# Shaping a nanobody against ribosomal silencing factor RsfS

The surface of RsfS that this nanobody covers is a stretch of beta sheet bordered by loops and short helices, with aromatic and aliphatic side chains in the middle and polar ones around the rim. All structures and binding outcomes here come from a predictive model, not from experiment.

The target: MEVVEIAKIAQQALEDKMGEDIKVLDLKGISNIADYFVIASGNNVNHLRAMADEVEQKLFKVGVKLHHSEGYSVATWILLDFGNILVHLFNKEQREFYSLDHLWGDAKNV

The starting nanobody: QVQLQESGGGLVQAGGSLRLSCAASGSSSYRSFMGWYRQAPGKQREFVAISIGGLTNYAGSVKGRFTISRDNAKNTVYLQMNSLEPEDTAVYYCNVRPPESEYWGQGTQVTVSA

In silico complex, binder last:
Amino acid sequence: MEVVEIAKIAQQALEDKMGEDIKVLDLKGISNIADYFVIASGNNVNHLRAMADEVEQKLFKVGVKLHHSEGYSVATWILLDFGNILVHLFNKEQREFYSLDHLWGDAKNV
Amino acid sequence: QVQLQESGGGLVQAGGSLRLSCAASGSSSYRSFMGWYRQAPGKQREFVAISIGGLTNYAGSVKGRFTISRDNAKNTVYLQMNSLEPEDTAVYYCNVRPPESEYWGQGTQVTVSA
């Protein structure tokens, strides 16, 4: 399975859980940490956790294992590391605070 | 616990360049936001530059003149400051933000003389 297809599955999982402002960013040529970032916003702690759970569950069903996660308990920023893909889930305050739309807008959208 | 050590500040004439370094030790993650903020006397601390995963962003006043970069193997972030202006005079602070934490350096003084 191509890495971009894995990123699209993560995107769909976030859409299924009503994630907001979902972006898939191509980092090839920019980063040697990951090939893609998948980012989304959520409304509250429970929403962010539900989004994270759905991404992990859908990727597990296609044989993609979660390597590492941070921030699930506080759930203002949840990071899911699947190796070549990092998923970033932010509450709206954190997404706006870092001016993340400007940062993500500089990378190539998929 | 992350500890941050900044270096590279100093006195420079307008039009000059400096390179700031911030080495993170202890628990650091290449997955974190790493960035630079600055505070001039009598002003609030303001955003300068940020990086995550190789993506970067800059305050409008420094874009095109400053470049943030990272050495993930050394857990170090750099700020290359070119075409310095007197208005860039400030204490520059390194900032590292993993998802549940935030760490600040003690700051390094940059003084740009006319």

Numbering runs sequentially along each chain rather than following an antibody scheme. Substitutions are always in the binder, whose binding loops are CDR1, CDR2 and CDR3. Each variant is made from, and compared with, the best design so far, called the incumbent.

## Phenylalanine 33 to tryptophan, glycine 53 to leucine

What does added bulk in CDR1 and CDR2 do? The variant ranks far worse, with no reliable placement on the target. Binder Phe33 originally nestles among target Trp77, Phe90, Tyr98 and Leu100, while binder Gly53 hydrogen-bonds through its backbone to target Ser31. Tryptophan may overfill that aromatic cluster, though the leucine could also contribute.

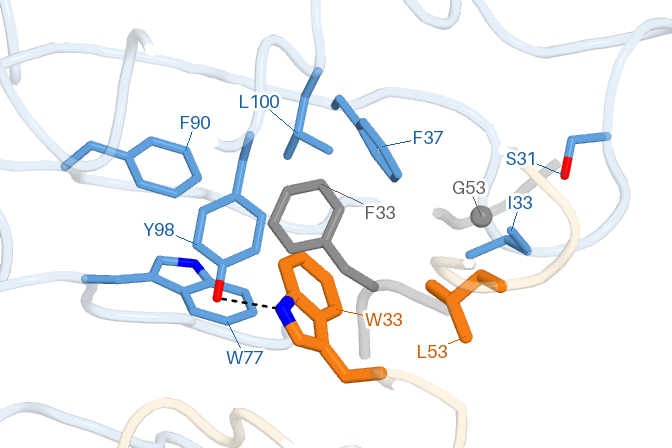
Phe33 to Trp and Gly53 to Leu near target Ser31, Trp77 and Phe90, with old side chains gray, new ones orange and target residues blue. Only one of the repeated predictions is pictured each time, with dashes for its possible hydrogen bonds; the discussion ignores those that don't recur across predictions.

## Isoleucine 50 to aspartate, leucine 55 to arginine, proline 98 to glutamate

How do new charges in CDR2 and CDR3 fare? Predicted binding is far weaker, and the model cannot settle on a complex. Binder Ile50 and Pro98 only graze the target, but Leu55 lies against target Leu27, Ile30, Phe37, Leu103, Trp104 and Ala107. Burying a charge in that greasy pocket is probably costly.

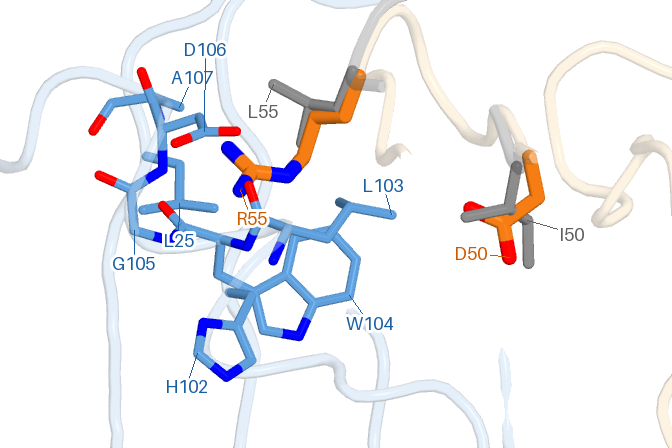
Leu55 to Arg and Ile50 to Asp, overlaid on the earlier pose, near target Leu103, Trp104 and Asp106.

## Glycine 54 to leucine, glutamate 100 to threonine

What follows from a larger residue in CDR2 and a smaller one in CDR3? The variant is a far poorer predicted binder, with no dependable pose. Binder Gly54 merely brushes target Ile30, and binder Glu100 rests on target Gly71 and Val74. These modest contacts leave the result unexplained, although the CDR2 turn may need glycine's flexibility.

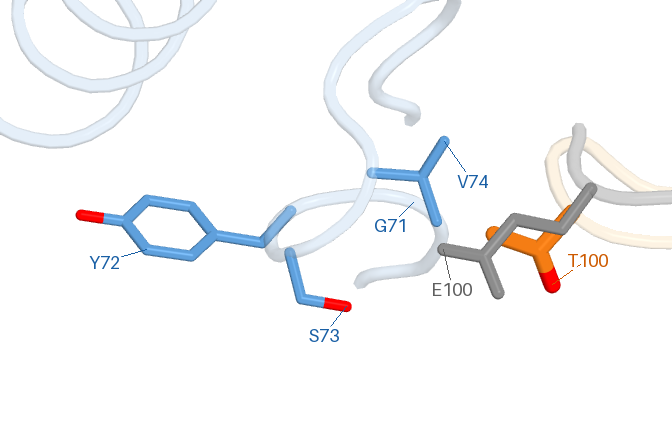
Glu100 to Thr beside target Gly71 and Val74.

## Tyrosine 30 to isoleucine, arginine 31 to leucine, isoleucine 52 to phenylalanine

How does a more hydrophobic CDR1 and CDR2 compare? It ranks better and becomes the incumbent. Binder position 30 gives up target Ile33, which binder Leu31 now touches alongside target Leu79, at the price of arginine's salt bridge to target Asp81. Binder Phe52 keeps target Phe37 and Trp77 and also reaches His88 and Trp104. Fuller nonpolar packing plausibly outweighs the lost ion pair.

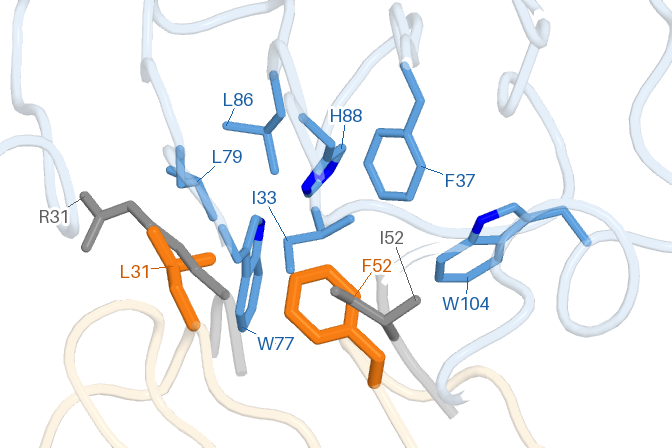
Ile52 to Phe and Arg31 to Leu among target Ile33, Phe37, Trp77 and Leu79.

## Glycine 53 to aspartate, leucine 55 to phenylalanine, asparagine 57 to aspartate

What comes of two acids and a ring in CDR2? The set is expected to enhance affinity and is carried forward. Binder Asp53 still hydrogen-bonds to target Ser31 and adds packing with Ile33. Binder Phe55 spans target Leu27, Ile30, Leu103 and Trp104, apparently filling the pocket better than leucine. Binder Asp57 trades target Leu103 for a hydrogen bond to His102. Any of these could contribute.

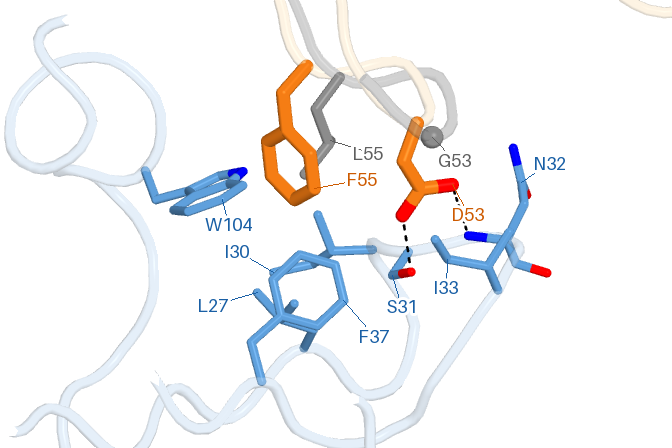
Leu55 to Phe and Gly53 to Asp near target Leu27, Ile30, Ser31 and Trp104.

## Serine 29 to threonine, arginine 97 to phenylalanine, glutamate 100 to arginine

What happens when CDR3's charges are rearranged and CDR1 gains a methyl group? The variant is predicted to bind far more weakly. Binder Arg100 forms a salt bridge with target Glu70, but position 29 loses its hydrogen bond to that residue. Binder Phe97 keeps target Trp77 and Tyr98 while forfeiting hydrogen bonds to Thr76 and Gln94. A new salt bridge does not guarantee a net gain.

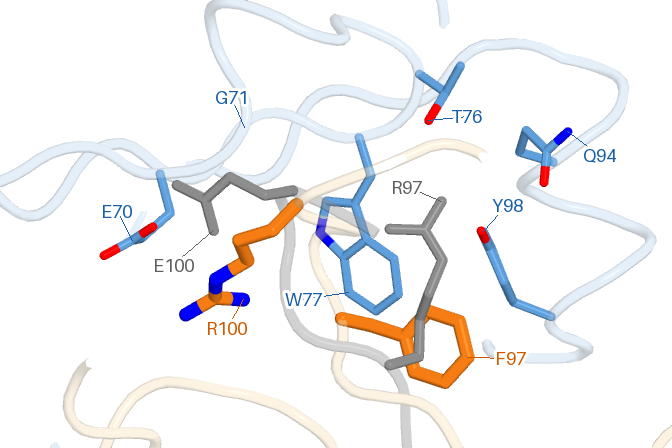
Arg97 to Phe and Glu100 to Arg near target Glu70, Trp77 and Tyr98.

## Serine 32 to arginine, aspartate 53 to valine, aspartate 57 to threonine

Does swapping two CDR2 acids for branched residues, with an arginine added in CDR1, matter? Predicted binding is essentially unchanged, so the incumbent stays. Binder Arg32, like serine, hardly meets target Trp77. Hydrogen bonds to target Ser31 and His102 disappear, while binder Val53 touches target Ile33 and Phe37, and binder Thr57 touches target His102 and Leu103. Packing seems to offset the lost bonds.

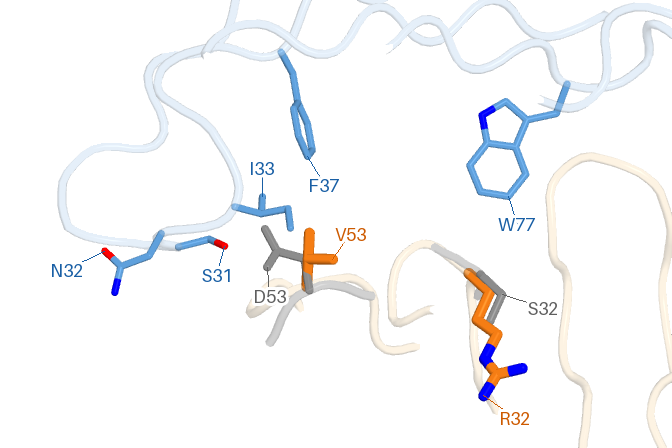
Asp53 to Val and Ser32 to Arg near target Ile33, Phe37 and Trp77.

## Leucine 31 to tyrosine, aspartate 53 to glycine

What about an aromatic in CDR1 with glycine restored in CDR2? This pair ranks far worse. Binder Tyr31 reaches target His68 and Glu70 and hydrogen-bonds to Asp81, yet both substituted positions let go of target Ile33. Binder Phe33 also loses target Phe90. Polar contacts at the rim may be poor compensation for that hydrophobic packing.

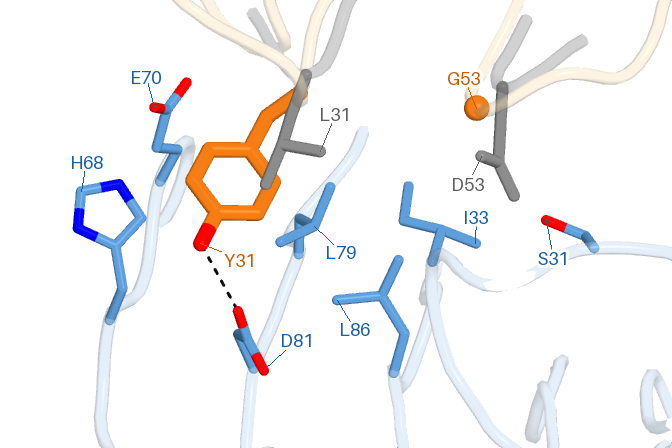
Leu31 to Tyr and Asp53 to Gly near target Ile33, Leu79 and Asp81.

## Phenylalanine 33 to tyrosine, aspartate 53 to methionine, proline 99 to leucine

How does a larger side chain in each loop fare? The result is a far poorer predicted binder that cannot be placed reliably. The incumbent's Phe33 is enclosed by target aromatics and leucines, where a hydroxyl may find no partner. Its Pro99 lies on target Glu70, Trp77 and Leu79, and its Asp53 bonds to target Ser31. The effects cannot be separated.

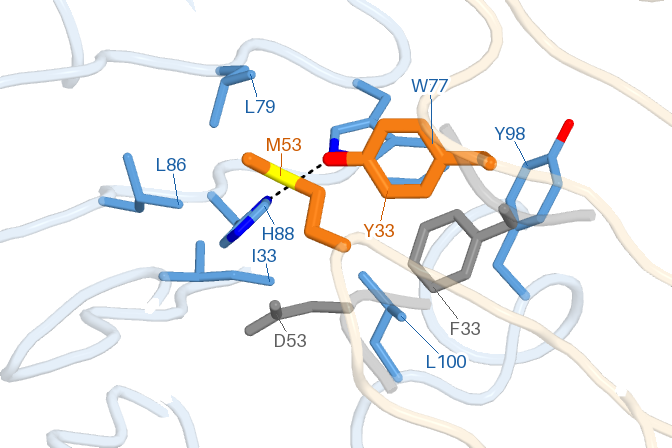
Phe33 to Tyr and Asp53 to Met near target Ile33, Trp77 and Tyr98.

## Isoleucine 50 to leucine, proline 99 to alanine, glutamate 102 to glycine

What does trimming CDR3 do alongside an isomer swap in CDR2? It is expected to reduce affinity greatly, and no trustworthy complex emerges. In the incumbent, Ile50 packs against target Tyr98 and Glu102 hydrogen-bonds to it. Removing that carboxylate together with the proline ring may leave CDR3 both floppier and less anchored.

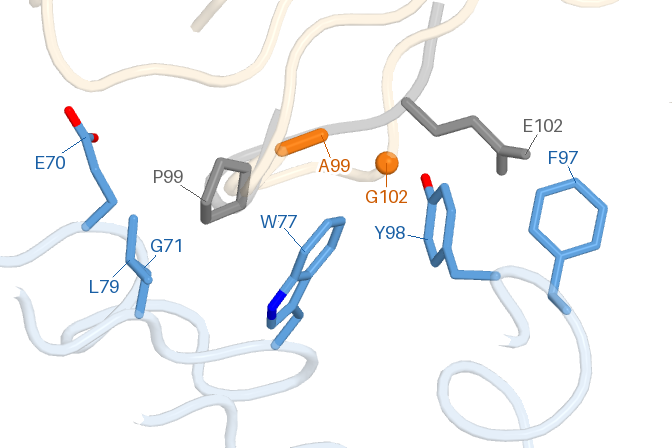
Pro99 to Ala and Glu102 to Gly near target Trp77, Leu79 and Tyr98.

## Arginine 97 to phenylalanine, serine 101 to glycine

How does this pair of CDR3 substitutions compare? It is predicted to bind more tightly and takes over as incumbent. Binder Phe97 replaces arginine's hydrogen bonds with packing against target Trp77, Gln94 and Tyr98, a natural setting for a ring. Binder Gly101 only skims target Thr76 but may relax the loop. Meanwhile binder Ile30 settles onto target His68 and Leu79, its backbone bonding to Glu70. Phe97's earlier showing therefore probably reflects its companion substitutions.

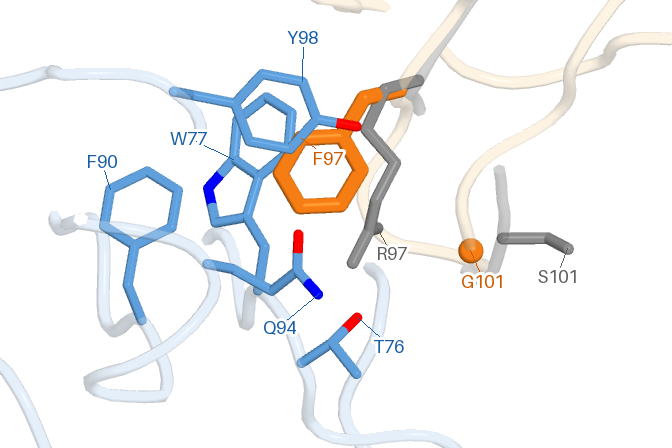
Arg97 to Phe and Ser101 to Gly near target Thr76, Trp77, Gln94 and Tyr98.

## Serine 29 to threonine, threonine 56 to isoleucine, glutamate 100 to alanine

What results from making each loop a little less polar? Predicted binding is much weaker. Binder Ala100 removes a like charge near target Glu70, and position 56 has little contact to lose. However, binder Thr29 again lacks serine's bond to target Glu70, and neighboring Ile30 comes away from the target. Disturbing CDR1 plausibly costs more than relieving repulsion gains.

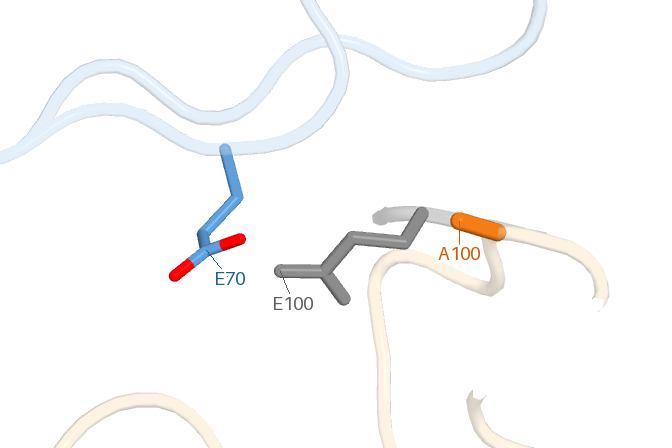
Glu100 to Ala beside target Glu70.

## Isoleucine 30 to threonine, glutamate 100 to aspartate, glycine 101 to asparagine

How do small polar residues in CDR1 and CDR3 do? The variant ranks worse. Binder Thr30 loses isoleucine's packing on target His68 and Leu79 and its backbone bond to Glu70. Binder Asp100 only grazes target Val74 and Thr76, and binder Asn101 finds no lasting partner. Threonine may be too small and polar for this patch.

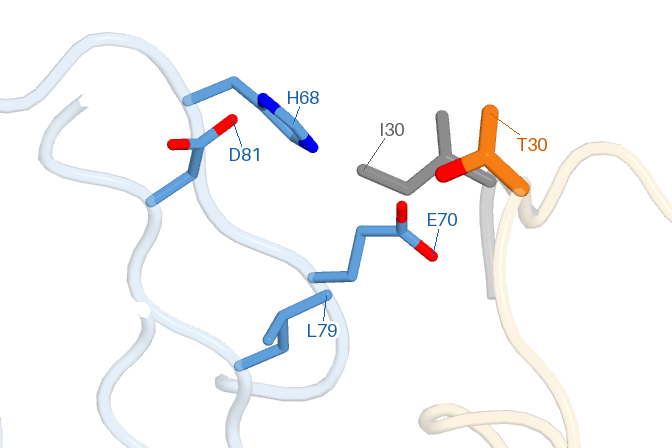
Ile30 to Thr near target His68, Glu70 and Leu79.

## Serine 29 to threonine, leucine 31 to methionine, phenylalanine 97 to valine

What do two conservative CDR1 substitutions and a smaller CDR3 residue yield? They give a much poorer predicted binder. Binder Met31 adds target Leu86 to leucine's contacts, but binder Val97 retains only target Tyr98, losing Trp77 and Gln94. With Thr29, the binder's Glu70 bonds and Ile30 packing vanish once more. Both loops appear to lose their grip.

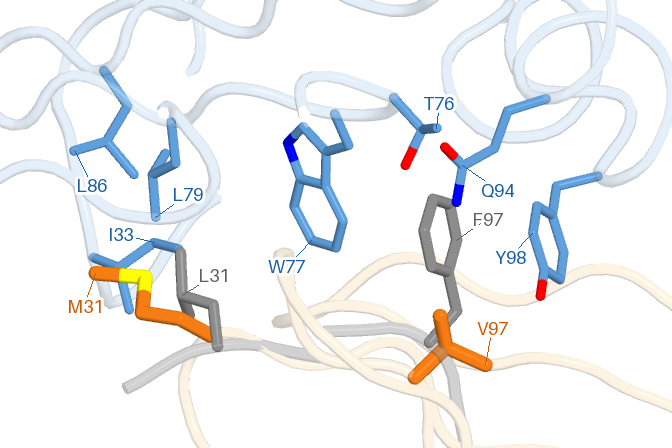
Leu31 to Met and Phe97 to Val near target Leu79, Leu86, Trp77 and Tyr98.

## Serine 32 to tyrosine, phenylalanine 33 to leucine, phenylalanine 52 to isoleucine

What if CDR1 and CDR2 give up two rings and gain another? The variant ranks far worse, and its position on the target is uncertain. The incumbent's Phe33 and Phe52 both press on target Trp77 and Trp104, whereas its Ser32 scarcely touches Trp77. Smaller aliphatic residues probably leave gaps that a peripheral tyrosine cannot fill.

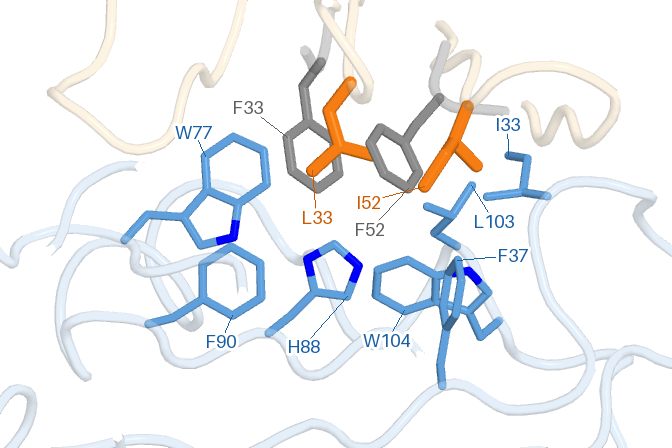
Phe52 to Ile and Phe33 to Leu among target Phe37, Trp77, Phe90 and Trp104.

## Isoleucine 30 to leucine, phenylalanine 97 to valine

How do these aliphatic replacements in CDR1 and CDR3 fare? They are expected to reduce affinity. Binder Leu30 keeps the backbone bond to target Glu70 but shifts from His68 and Leu79 to Ile33, Asp81 and Leu86. Binder Val97 again touches only target Tyr98, suggesting that valine is too short to bridge to Trp77.

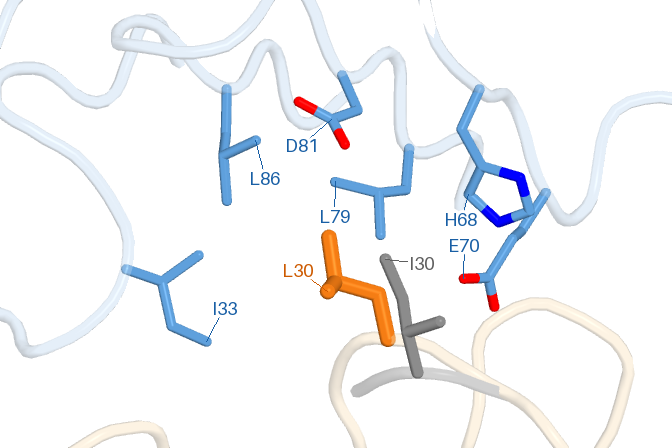
Ile30 to Leu near target Ile33, His68, Leu79 and Leu86.

## Aspartate 53 to tyrosine, proline 98 to threonine

What comes of a ring in CDR2 and one less proline in CDR3? Predicted binding is stronger, and both substitutions are kept. Binder Tyr53 packs on target Ile33 and bonds through its backbone to Ser31, though aspartate's bond to target Asn32 is gone. Binder Thr98, like proline, barely reaches target Trp77. The gain may be indirect, as binder Leu31, Ile50 and Phe55 pick up target Trp77, Leu103 and Phe37, respectively.

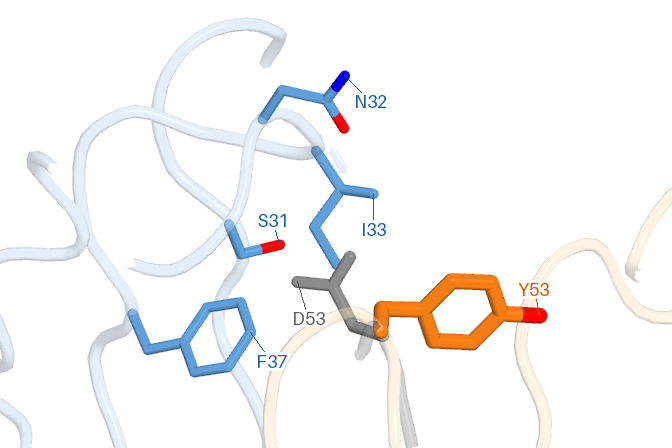
Asp53 to Tyr near target Ser31, Asn32 and Ile33.

## Serine 29 to glycine, isoleucine 30 to valine, phenylalanine 55 to histidine

What do smaller CDR1 residues and a polar ring in CDR2 do? The variant is predicted to bind more weakly. Binder Gly29 and Val30 lose steady contact, including the bonds to target Glu70. Binder His55 gains a hydrogen bond to target Asp106 but abandons Leu27, Ile30, Phe37 and Ala107. That pocket seems to reward nonpolar bulk.

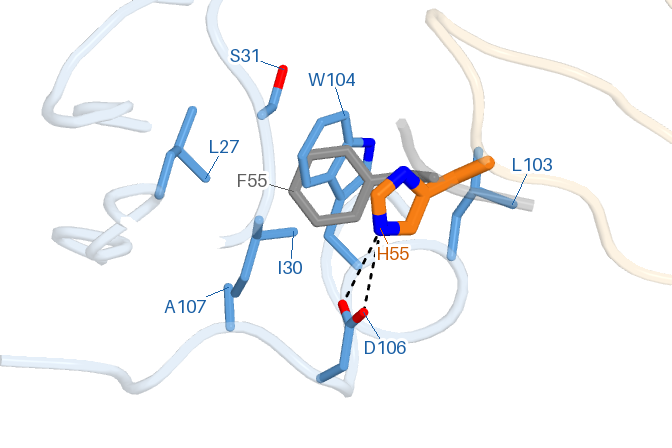
Phe55 to His near target Leu27, Ile30, Trp104 and Asp106.

## Tyrosine 53 to methionine, proline 99 to asparagine

How do more flexible residues in CDR2 and CDR3 compare? They rank far worse. Binder Met53 reaches target Ile33, Phe37 and Leu86 but lacks the Ser31 bond. Binder Asn99 hydrogen-bonds to the backbone of target Trp77 while losing Leu79. Binder Ser29 and Ile30 also release target Glu70, so proline may help hold the neighboring loops in register.

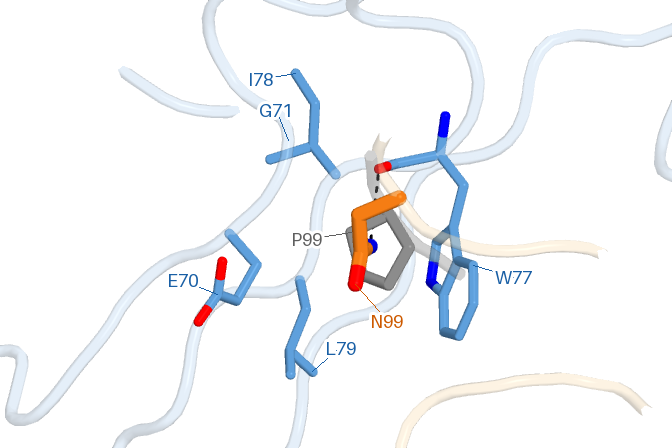
Pro99 to Asn near target Glu70, Trp77 and Leu79.

## What this target wants from a binder

The best design overall is the variant that introduces Tyr53 and Thr98. It ranks far better than the starting nanobody, and its interface is modelled with confidence.

Its sequence: QVQLQESGGGLVQAGGSLRLSCAASGSSSILSFMGWYRQAPGKQREFVAISFYGFTDYAGSVKGRFTISRDNAKNTVYLQMNSLEPEDTAVYYCNVFTPEGEYWGQGTQVTVSA

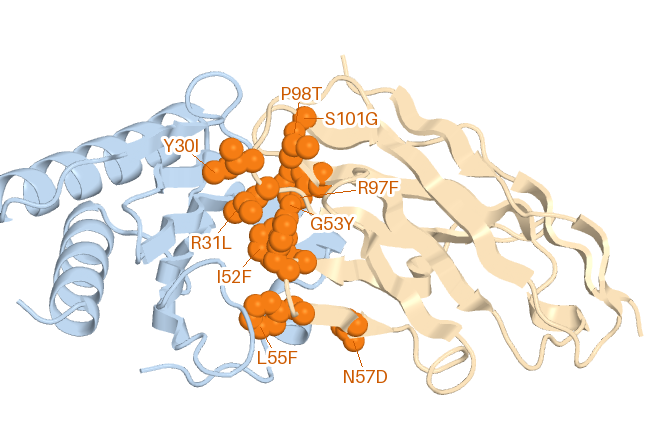
The final complex, with the target pale blue, the binder pale orange and side chains that differ from the start as orange spheres.

Because substitutions come in groups, preferences at single positions are inferences. The predictions favor an aromatic core: binder Phe33, Phe52 and Phe97 around target Trp77, and binder Phe55 in the pocket lined by target Leu27, Ile30, Phe37, Leu103 and Trp104. Beside it, they favor binder Ile30, Leu31 and Pro99 over target Leu79. Binder position 53 is more permissive, with tyrosine against target Ile33 in the best design.

At the rim, the favored design uses hydrogen bonds from binder Ser29 and the Ile30 backbone to target Glu70, from binder Asp57 to target His102, and from binder Asn95 and Glu102 to target Tyr98. Binder Glu100 remains despite its like charge near target Glu70, since every variant replacing it ranks lower.

The predictions argue against replacing binder Ser29, Phe33 or Pro99, shrinking the core rings, putting polar or charged groups at binder position 55, and sacrificing hydrophobic packing in the core for a new hydrogen bond at its edge.